# Nanobody design against L-dopachrome isomerase

The target is L-dopachrome isomerase from Cyanophyceae.

Target sequence: MPLIKVKTSVSTPEKSQIESLLKVLSAKLAQHTGKPESYVMKAFEAEVPMTFAGTTEPVCYLEIKSVGTMKPEQTKAMSQDFCQEINQFLNVPKNRIYIDSLHL

Starting nanobody, numbered sequentially along the chain: QVQLVESGGGLVQTGDSLRLSCAASGRTDNVYAMGWFRQAPGKERELVAAIYVFNDKTYYADFAKGRFTISRDNAKNMLYLRMSSLKPEDTAVYYCAANDITQTYLEEENFAYWGQGTQVTVSS

Predicted structure:
């Protein structure tokens, strides 16, 4: 089962903003993997105590689990899209967004 | 599956203001951003302004900053471009356009849905 988990230190967005972000991430995952969106589980957690580079400035950790293999170029392209969306919705700087991808 | 219809173009003089409208219909629930592009005779089509549907953040091309305002009315499915301090170089066909949640960048090739365009002519 494909999985998208978002953990971030930012304040909790409105529910509709969270739903929109997760919808976009799910669609982007399907686009990059070539797999349908069916059965993608998505989770979002805000206000997580987090630090990076010794500061508490906004950060986001994104965990992606999906089926199949991807070439490094495809994984990089997908990660760039996810970074763009996290920045757009949450205002987390791109250099403070970390994406962990596990392909099964 | 998204239909876009522009209106409000016309002939105006340098310094005038004009408001363009775009009515959106169809399956709009997956629209990520809406924008205005323009194409002057003999030139490539260029982005003027865009607005992100989910949060109403805006983007403006450098030539539009301070003169043009993009806005939308969610209840009416309308997109607007208010243009002020118009110049002859603003003469172009103006297009309403939209992308979707799979093609979220603002480059022209990422916009899947286009109106037919409305002419704006600014006389000197």
């Amino acid at each position: 089962m494909p999985l998208i988990k978002v953990k971030t230190s930012v304040s909790t967005p409105e529910k509709s903003q969270i739903e929109s972000l997760l919808k976009v991430l799910s669609a982007k995952l399907a686009q990059h993997t070539g797999k349908p969106e069916s059965y993608v589980m998505k989770a979002f957690e805000a206000e997580v105590p987090m630090t990076f580079a010794g500061t508490t400035e906004p950060v986001c950790y994104l965990e992606i689990k999906s089926v199949g293999t991807m070439k490094p170029e495809q994984t990089k392209a997908m990660s760039q899209d996810f970074c763009q969306e996290i920045n757009q919705f949450l205002n987390v700087p791109k250099n403070r967004i970390y994406i962990d991808s596990l392909h099964l | 599956q998204v239909q876009l219809v522009e209106s409000g173009g016309g002939l105006v003089q340098t310094g005038d203001s004009l408001r363009l409208s775009c009515a959106a219909s169809g399956r709009t629930d997956n629209v990520y951003a809406m924008g205005w592009f323009r194409q002057a005779p003999g030139k490539e089509r260029e982005l003027v302004a865009a607005i992100y549907v989910f949060n109403d953040k805006t983007y403006y091309a450098d030539f539009a900053k301070g003169r043009f305002t993009i806005s939308r009315d969610n209840a009416k499915n309308m997109l607007y471009l208010r243009m002020s301090s118009l110049k002859p170089e603003d003469t172009a066909v103006y297009y309403c356009a939209a992308n979707d949640i799979t093609q979220t960048y603002l480059e022209e090739e990422n916009f899947a849905y286009w109106g037919q365009g409305t002419q704006v002519t600014v006389s000197s």

All structures and outcomes here are model predictions, not experimental results.

## CDR contacts with the target helices

Trial 1 makes the changes N30W and Y52N in the starting nanobody, the initial baseline, and is predicted to weaken binding. In CDR1, N30 hydrogen-bonds to target K23, while in CDR2, Y52 rests against target Q88. Neither replacement keeps a steady contact, so either loss could matter.

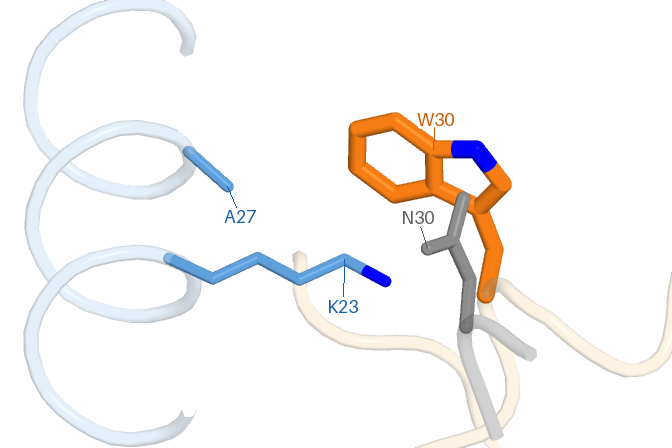
N30W near target K23 and A27, with the old side chain gray, the new one orange and target residues blue. In every panel, a dashed line is a polar contact in that particular model; the discussion ignores those that don't recur across predictions.

Trial 2 pairs Y52H with T104N, and predicted affinity is much lower. T104 in CDR3 sits against target K28 and E85 and hydrogen-bonds to both, as a hydroxyl can both donate and accept. A longer amide may fit poorly there, and histidine offers target Q88 a smaller ring, but the variant has no reliable pose to confirm either idea.

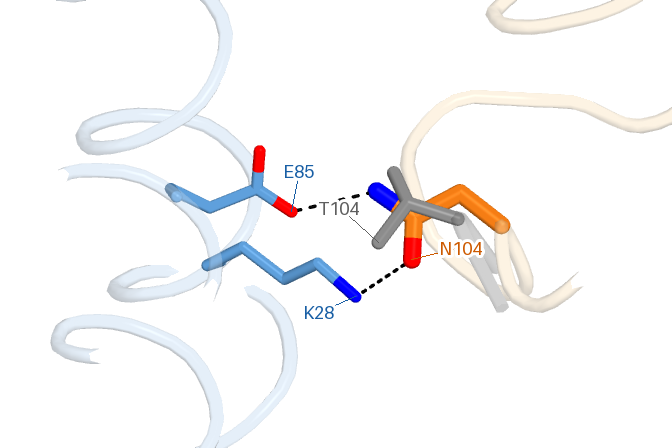
T104N beside target K28 and E85.

With Y52N and F54S in trial 3, the modelled interaction gets much weaker. F54 in CDR2 lies against target S20 and F89, and its backbone hydrogen-bonds to target Q17. The variant cannot be placed with confidence, plausibly because losing both aromatic rings strips this loop of packing surface.

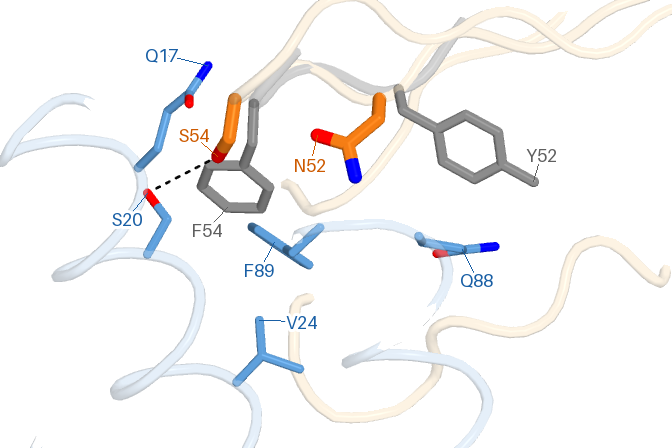
F54S and Y52N with target Q17, S20, V24, Q88 and F89.

Trial 4, F54P with Y105T, is predicted to bind far worse. Y105 in CDR3 hydrogen-bonds to target D81 and leans on target Q84, which threonine is probably too short to do. Proline removes the ring at binder position 54 and constrains the backbone. No dependable pose emerges.

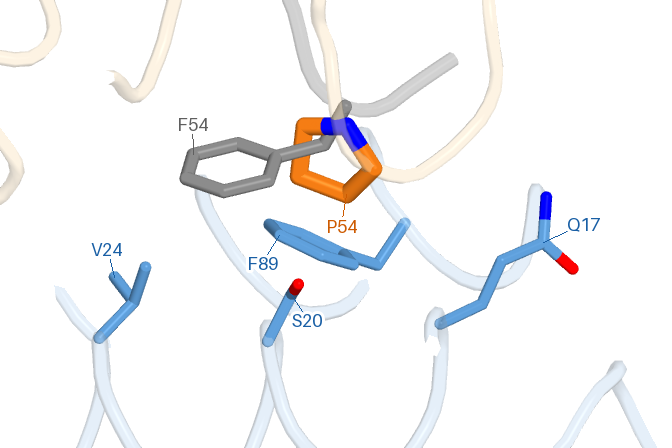
F54P among target Q17, S20, V24 and F89.

## CDR3 at target K28, Q31 and E85

Trial 5 introduces T102Y and T104D, which are predicted to weaken binding greatly. The variant's placement is uncertain. Binder T102 bonds to target Q31 through its backbone, which another residue could also do. Aspartate at 104, however, replaces a hydroxyl with a negative charge that target E85 may repel.

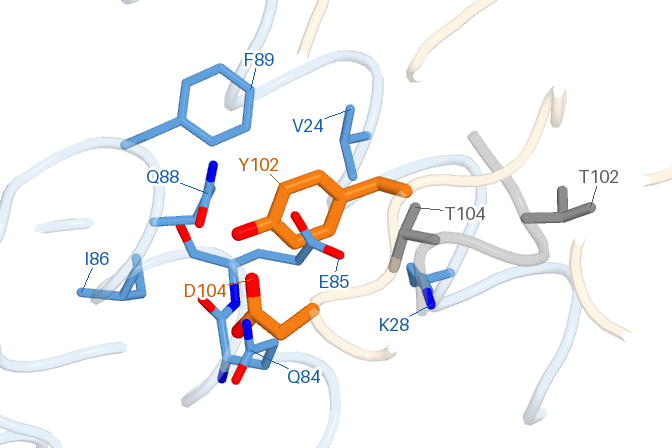
T104D and T102Y laid onto the baseline pose, with target residues including K28, Q84 and E85.

Predicted affinity is also far lower in trial 6, with D29T and T104E. Binder D29 uses its backbone to bond to target K23. Glutamate at 104 could attract target K28, but would bring extra length and a like charge toward target E85. Without a trustworthy pose, this remains an inference.

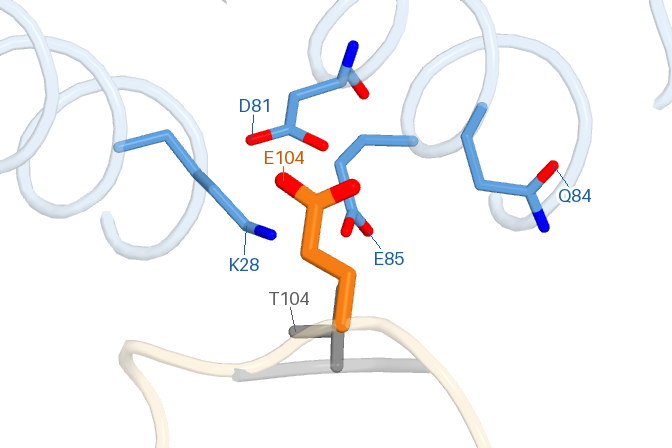
T104E laid onto the baseline pose near target K28, D81, Q84 and E85.

Trial 7 combines V31I and Q103R and leaves predicted binding about the same. Binder position 31 has no steady contact before or after, and position 103 only grazes target Q31 in either form. Both seem peripheral. The starting nanobody remains the baseline.

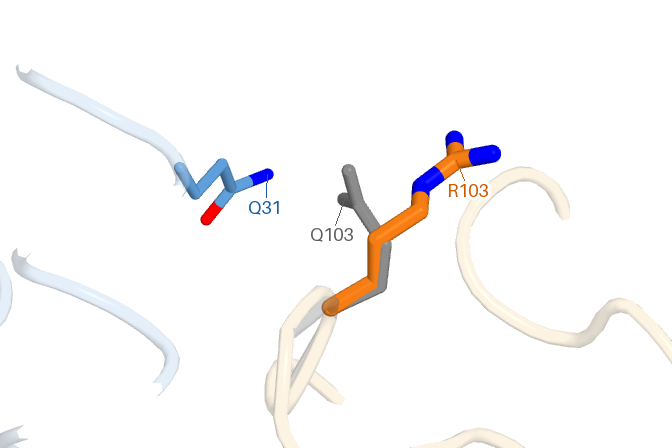
Q103R next to target Q31.

## CDR2 at target Q88, and the neighboring loops

In trial 8, N55Y and T102Y are predicted to strengthen binding, and both enter the baseline. Binder position 55 trades a hydrogen bond to the backbone of target Q88 for packing against Q88 and F89. Binder Y102 keeps the backbone bond to target Q31, while its ring meets target A27 and it gains a hydrogen bond to target E37.

Nearby, binder F54 gains contact with target V24 but loses its bond to target Q17, and binder K57 takes over from Y52 in packing against target Q88. Either change could explain the gain. Since Y102 can be accommodated, T104D becomes the likelier culprit in trial 5.

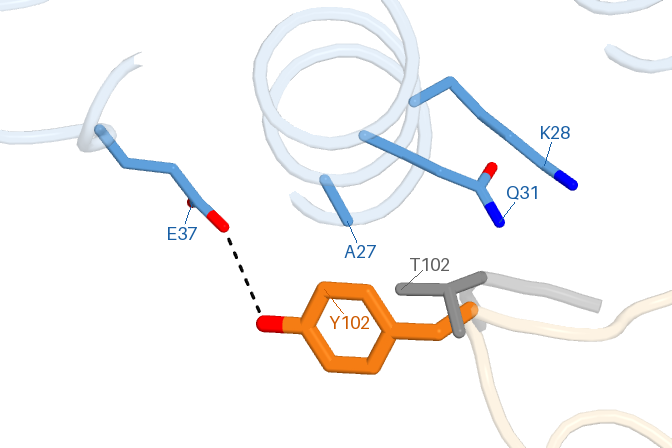
T102Y with target A27, K28, Q31 and E37.

Trial 9 applies Y55N and T104S, and predicted affinity is essentially unchanged. Restoring N55 returns CDR2 largely to its original contacts. Binder S104 keeps the hydrogen bonds to target K28 and E85, though not the packing against K28, so a small hydroxyl side chain appears sufficient. The result hints that Y102 drives the gain in trial 8, but the serine prevents a clean comparison. Neither change is kept.

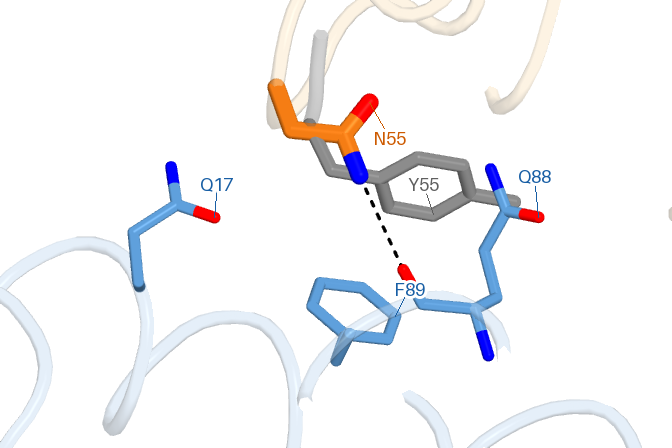
Y55N near target Q17, Q88 and F89.

K57P and Q103L, in trial 10, make the modelled interaction much weaker. K57 in CDR2 lies along target Q88 and hydrogen-bonds to its backbone and to target N91. Proline has neither that reach nor a donor group, and may distort the backbone. With binder position 103 only brushing the target, K57P is the likelier cause, although the variant has no reliable pose.

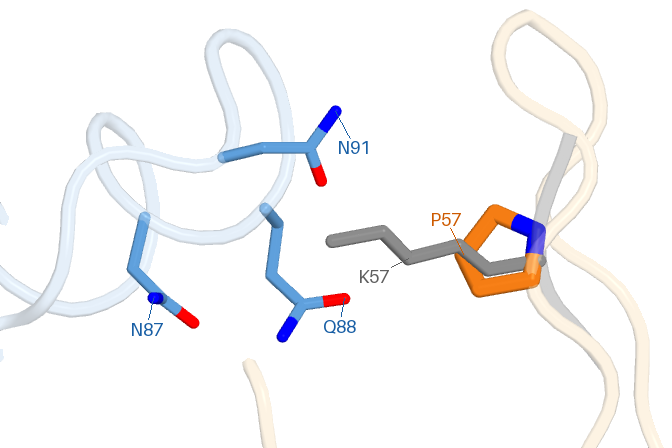
K57P laid onto the baseline pose beside target N87, Q88 and N91.

Trial 11 carries Y32R and Y55W and is predicted to bind much worse. Y32 in CDR1 rests on target V24 and E85 and hydrogen-bonds to E85. Arginine instead forms a salt bridge with target E85, bonds to Q88 and touches F89. Binder W55 bonds to the backbone of target Q88 and packs against N91 rather than Q88 and F89.

The pose shifts. Despite some new contacts elsewhere, binder F54 leaves target S20 and V24, and binder D29 loses target K23. The new polar interactions apparently do not make up for the displaced packing.

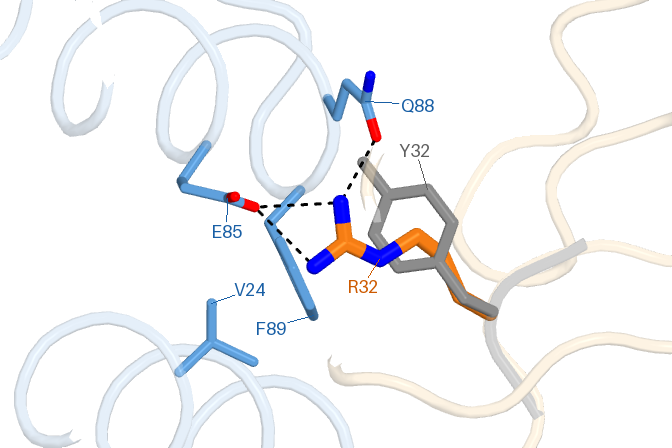
Y32R with target V24, E85, Q88 and F89, the old binder laid onto the new pose.

For V31T and Y105K in trial 12, predicted affinity is lower. Binder position 31 still has no steady contact. Lysine might be expected to pair with target D81, yet K105 finds no lasting partner and gives up the tyrosine's contacts with target D81 and Q84. Binder T104 also loses its bond to target E85. These losses probably outweigh new packing between binder Y102 and target E37.

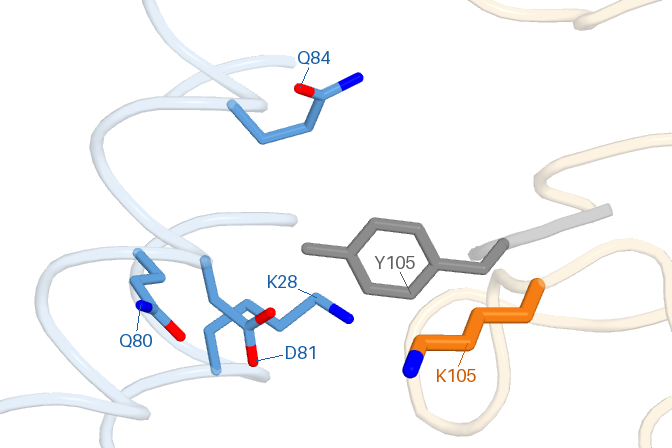
Y105K near target K28, Q80, D81 and Q84.

Trial 13 makes Y55T and Q103N, and the modelled interaction gets stronger. Both changes join the baseline. Binder T55 keeps the packing against target Q88 and F89 and adds a hydrogen bond to Q88, while binder Y52 settles back onto Q88. Threonine's methyl and hydroxyl seem to suit this partly polar patch. Binder N103 still only skims target Q31, so the contacts point to T55, though no trial isolates it.

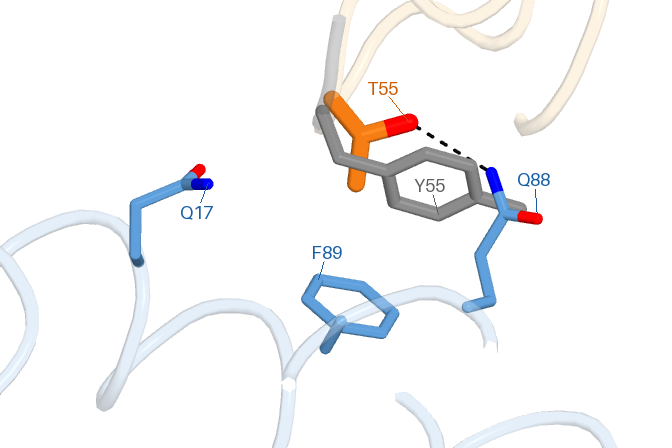
Y55T beside target Q17, Q88 and F89.

## CDR1 at target K23, together with CDR2

In trial 14, D29W and K57H are predicted to weaken binding sharply. Binder W29 retains the backbone bond to target K23. Binder H57 still touches and bonds to target Q88 but no longer reaches N91, and binder Y105 loses its packing against target Q84. Histidine's shorter reach may be responsible, although a cost from the bulky tryptophan cannot be excluded.

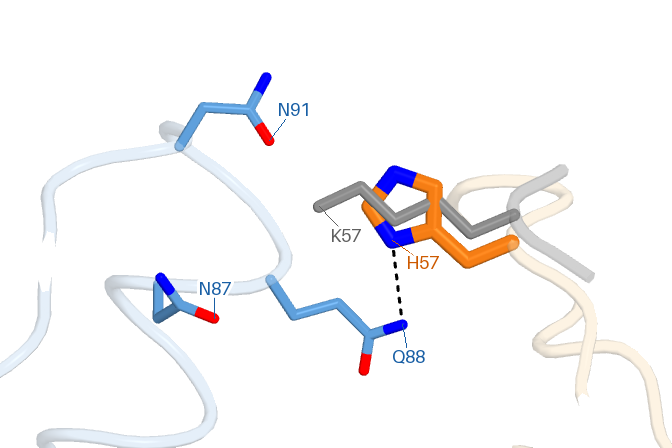
K57H with target N87, Q88 and N91.

Trial 15, N30R plus Y32F, gives far lower predicted affinity and no credible pose. Phenylalanine lacks the hydroxyl with which binder Y32 can bond to target E85. Arginine puts a positive charge near target K23, the former partner of binder N30. Either could account for the drop.

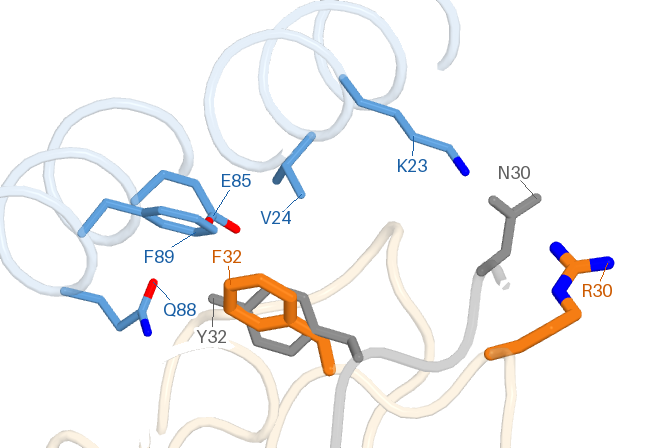
Y32F and N30R with target K23, V24, E85, Q88 and F89.

With D29F and T55H, the nanobody in trial 16 is predicted to bind far worse. Histidine may not reproduce threonine's fit against target Q88 and F89, but size alone is an unlikely reason, since tyrosine is accommodated there. The pose is too uncertain for contacts to explain the result or rule out D29F.

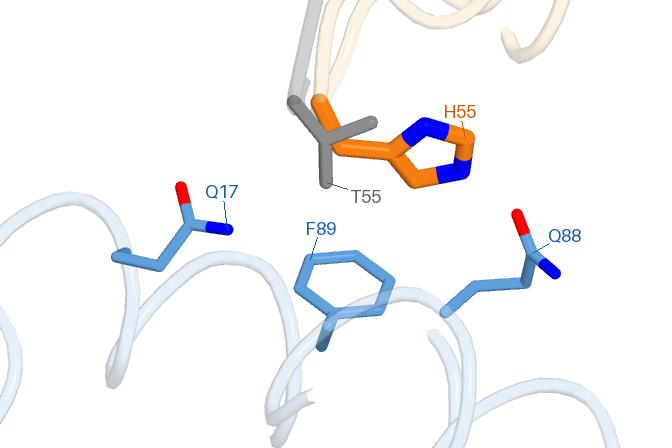
T55H near target Q17, Q88 and F89.

## The whole interface

The best design is the baseline from trial 13, which differs from the start by N55T, T102Y and Q103N. It is predicted to bind far better than the starting nanobody, with moderate confidence in the modelled interface.

Final sequence: QVQLVESGGGLVQTGDSLRLSCAASGRTDNVYAMGWFRQAPGKERELVAAIYVFTDKTYYADFAKGRFTISRDNAKNMLYLRMSSLKPEDTAVYYCAANDIYNTYLEEENFAYWGQGTQVTVSS

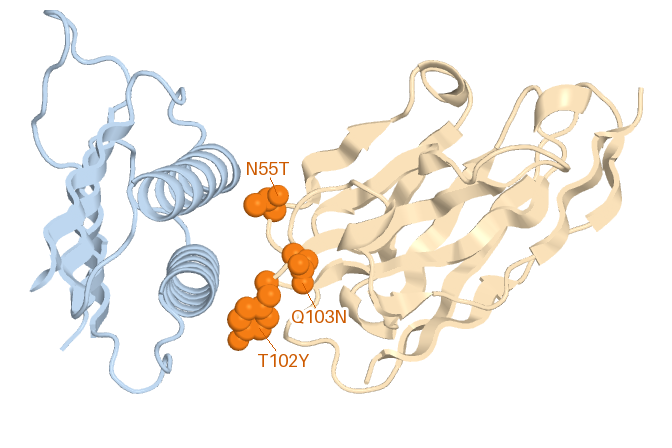
The final complex, with the target pale blue, the binder pale orange and side chains that differ from the start as orange spheres.

The predictions favor a binder that lays aromatic rings along the target helices and surrounds them with hydrogen bonds. In CDR2, that means Y52 against target Q88, F54 against target S20, V24 and F89, a threonine at 55 that both packs and bonds, and a long donor such as K57 reaching target N91. In CDR1, they favor neutral N30 beside target K23 and Y32 at target V24 and E85.

In CDR3, the preferred pattern is Y102 spanning target A27 and E37, threonine or serine at 104 between target K28 and E85, and Y105 at target D81 and Q84. Binder I101 covers target K23, V24 and A27 but is never varied, while binder positions 31 and 103 make little contact.

The predictions argue against acidic or amide side chains at binder position 104, proline at 54 or 57, and replacing the interface aromatics with small or charged residues, even where a salt bridge looks available. Every variant replacing D29 also fares poorly, despite its backbone-only contact. Because all changes are tried in pairs, each of these single-position preferences is an inference.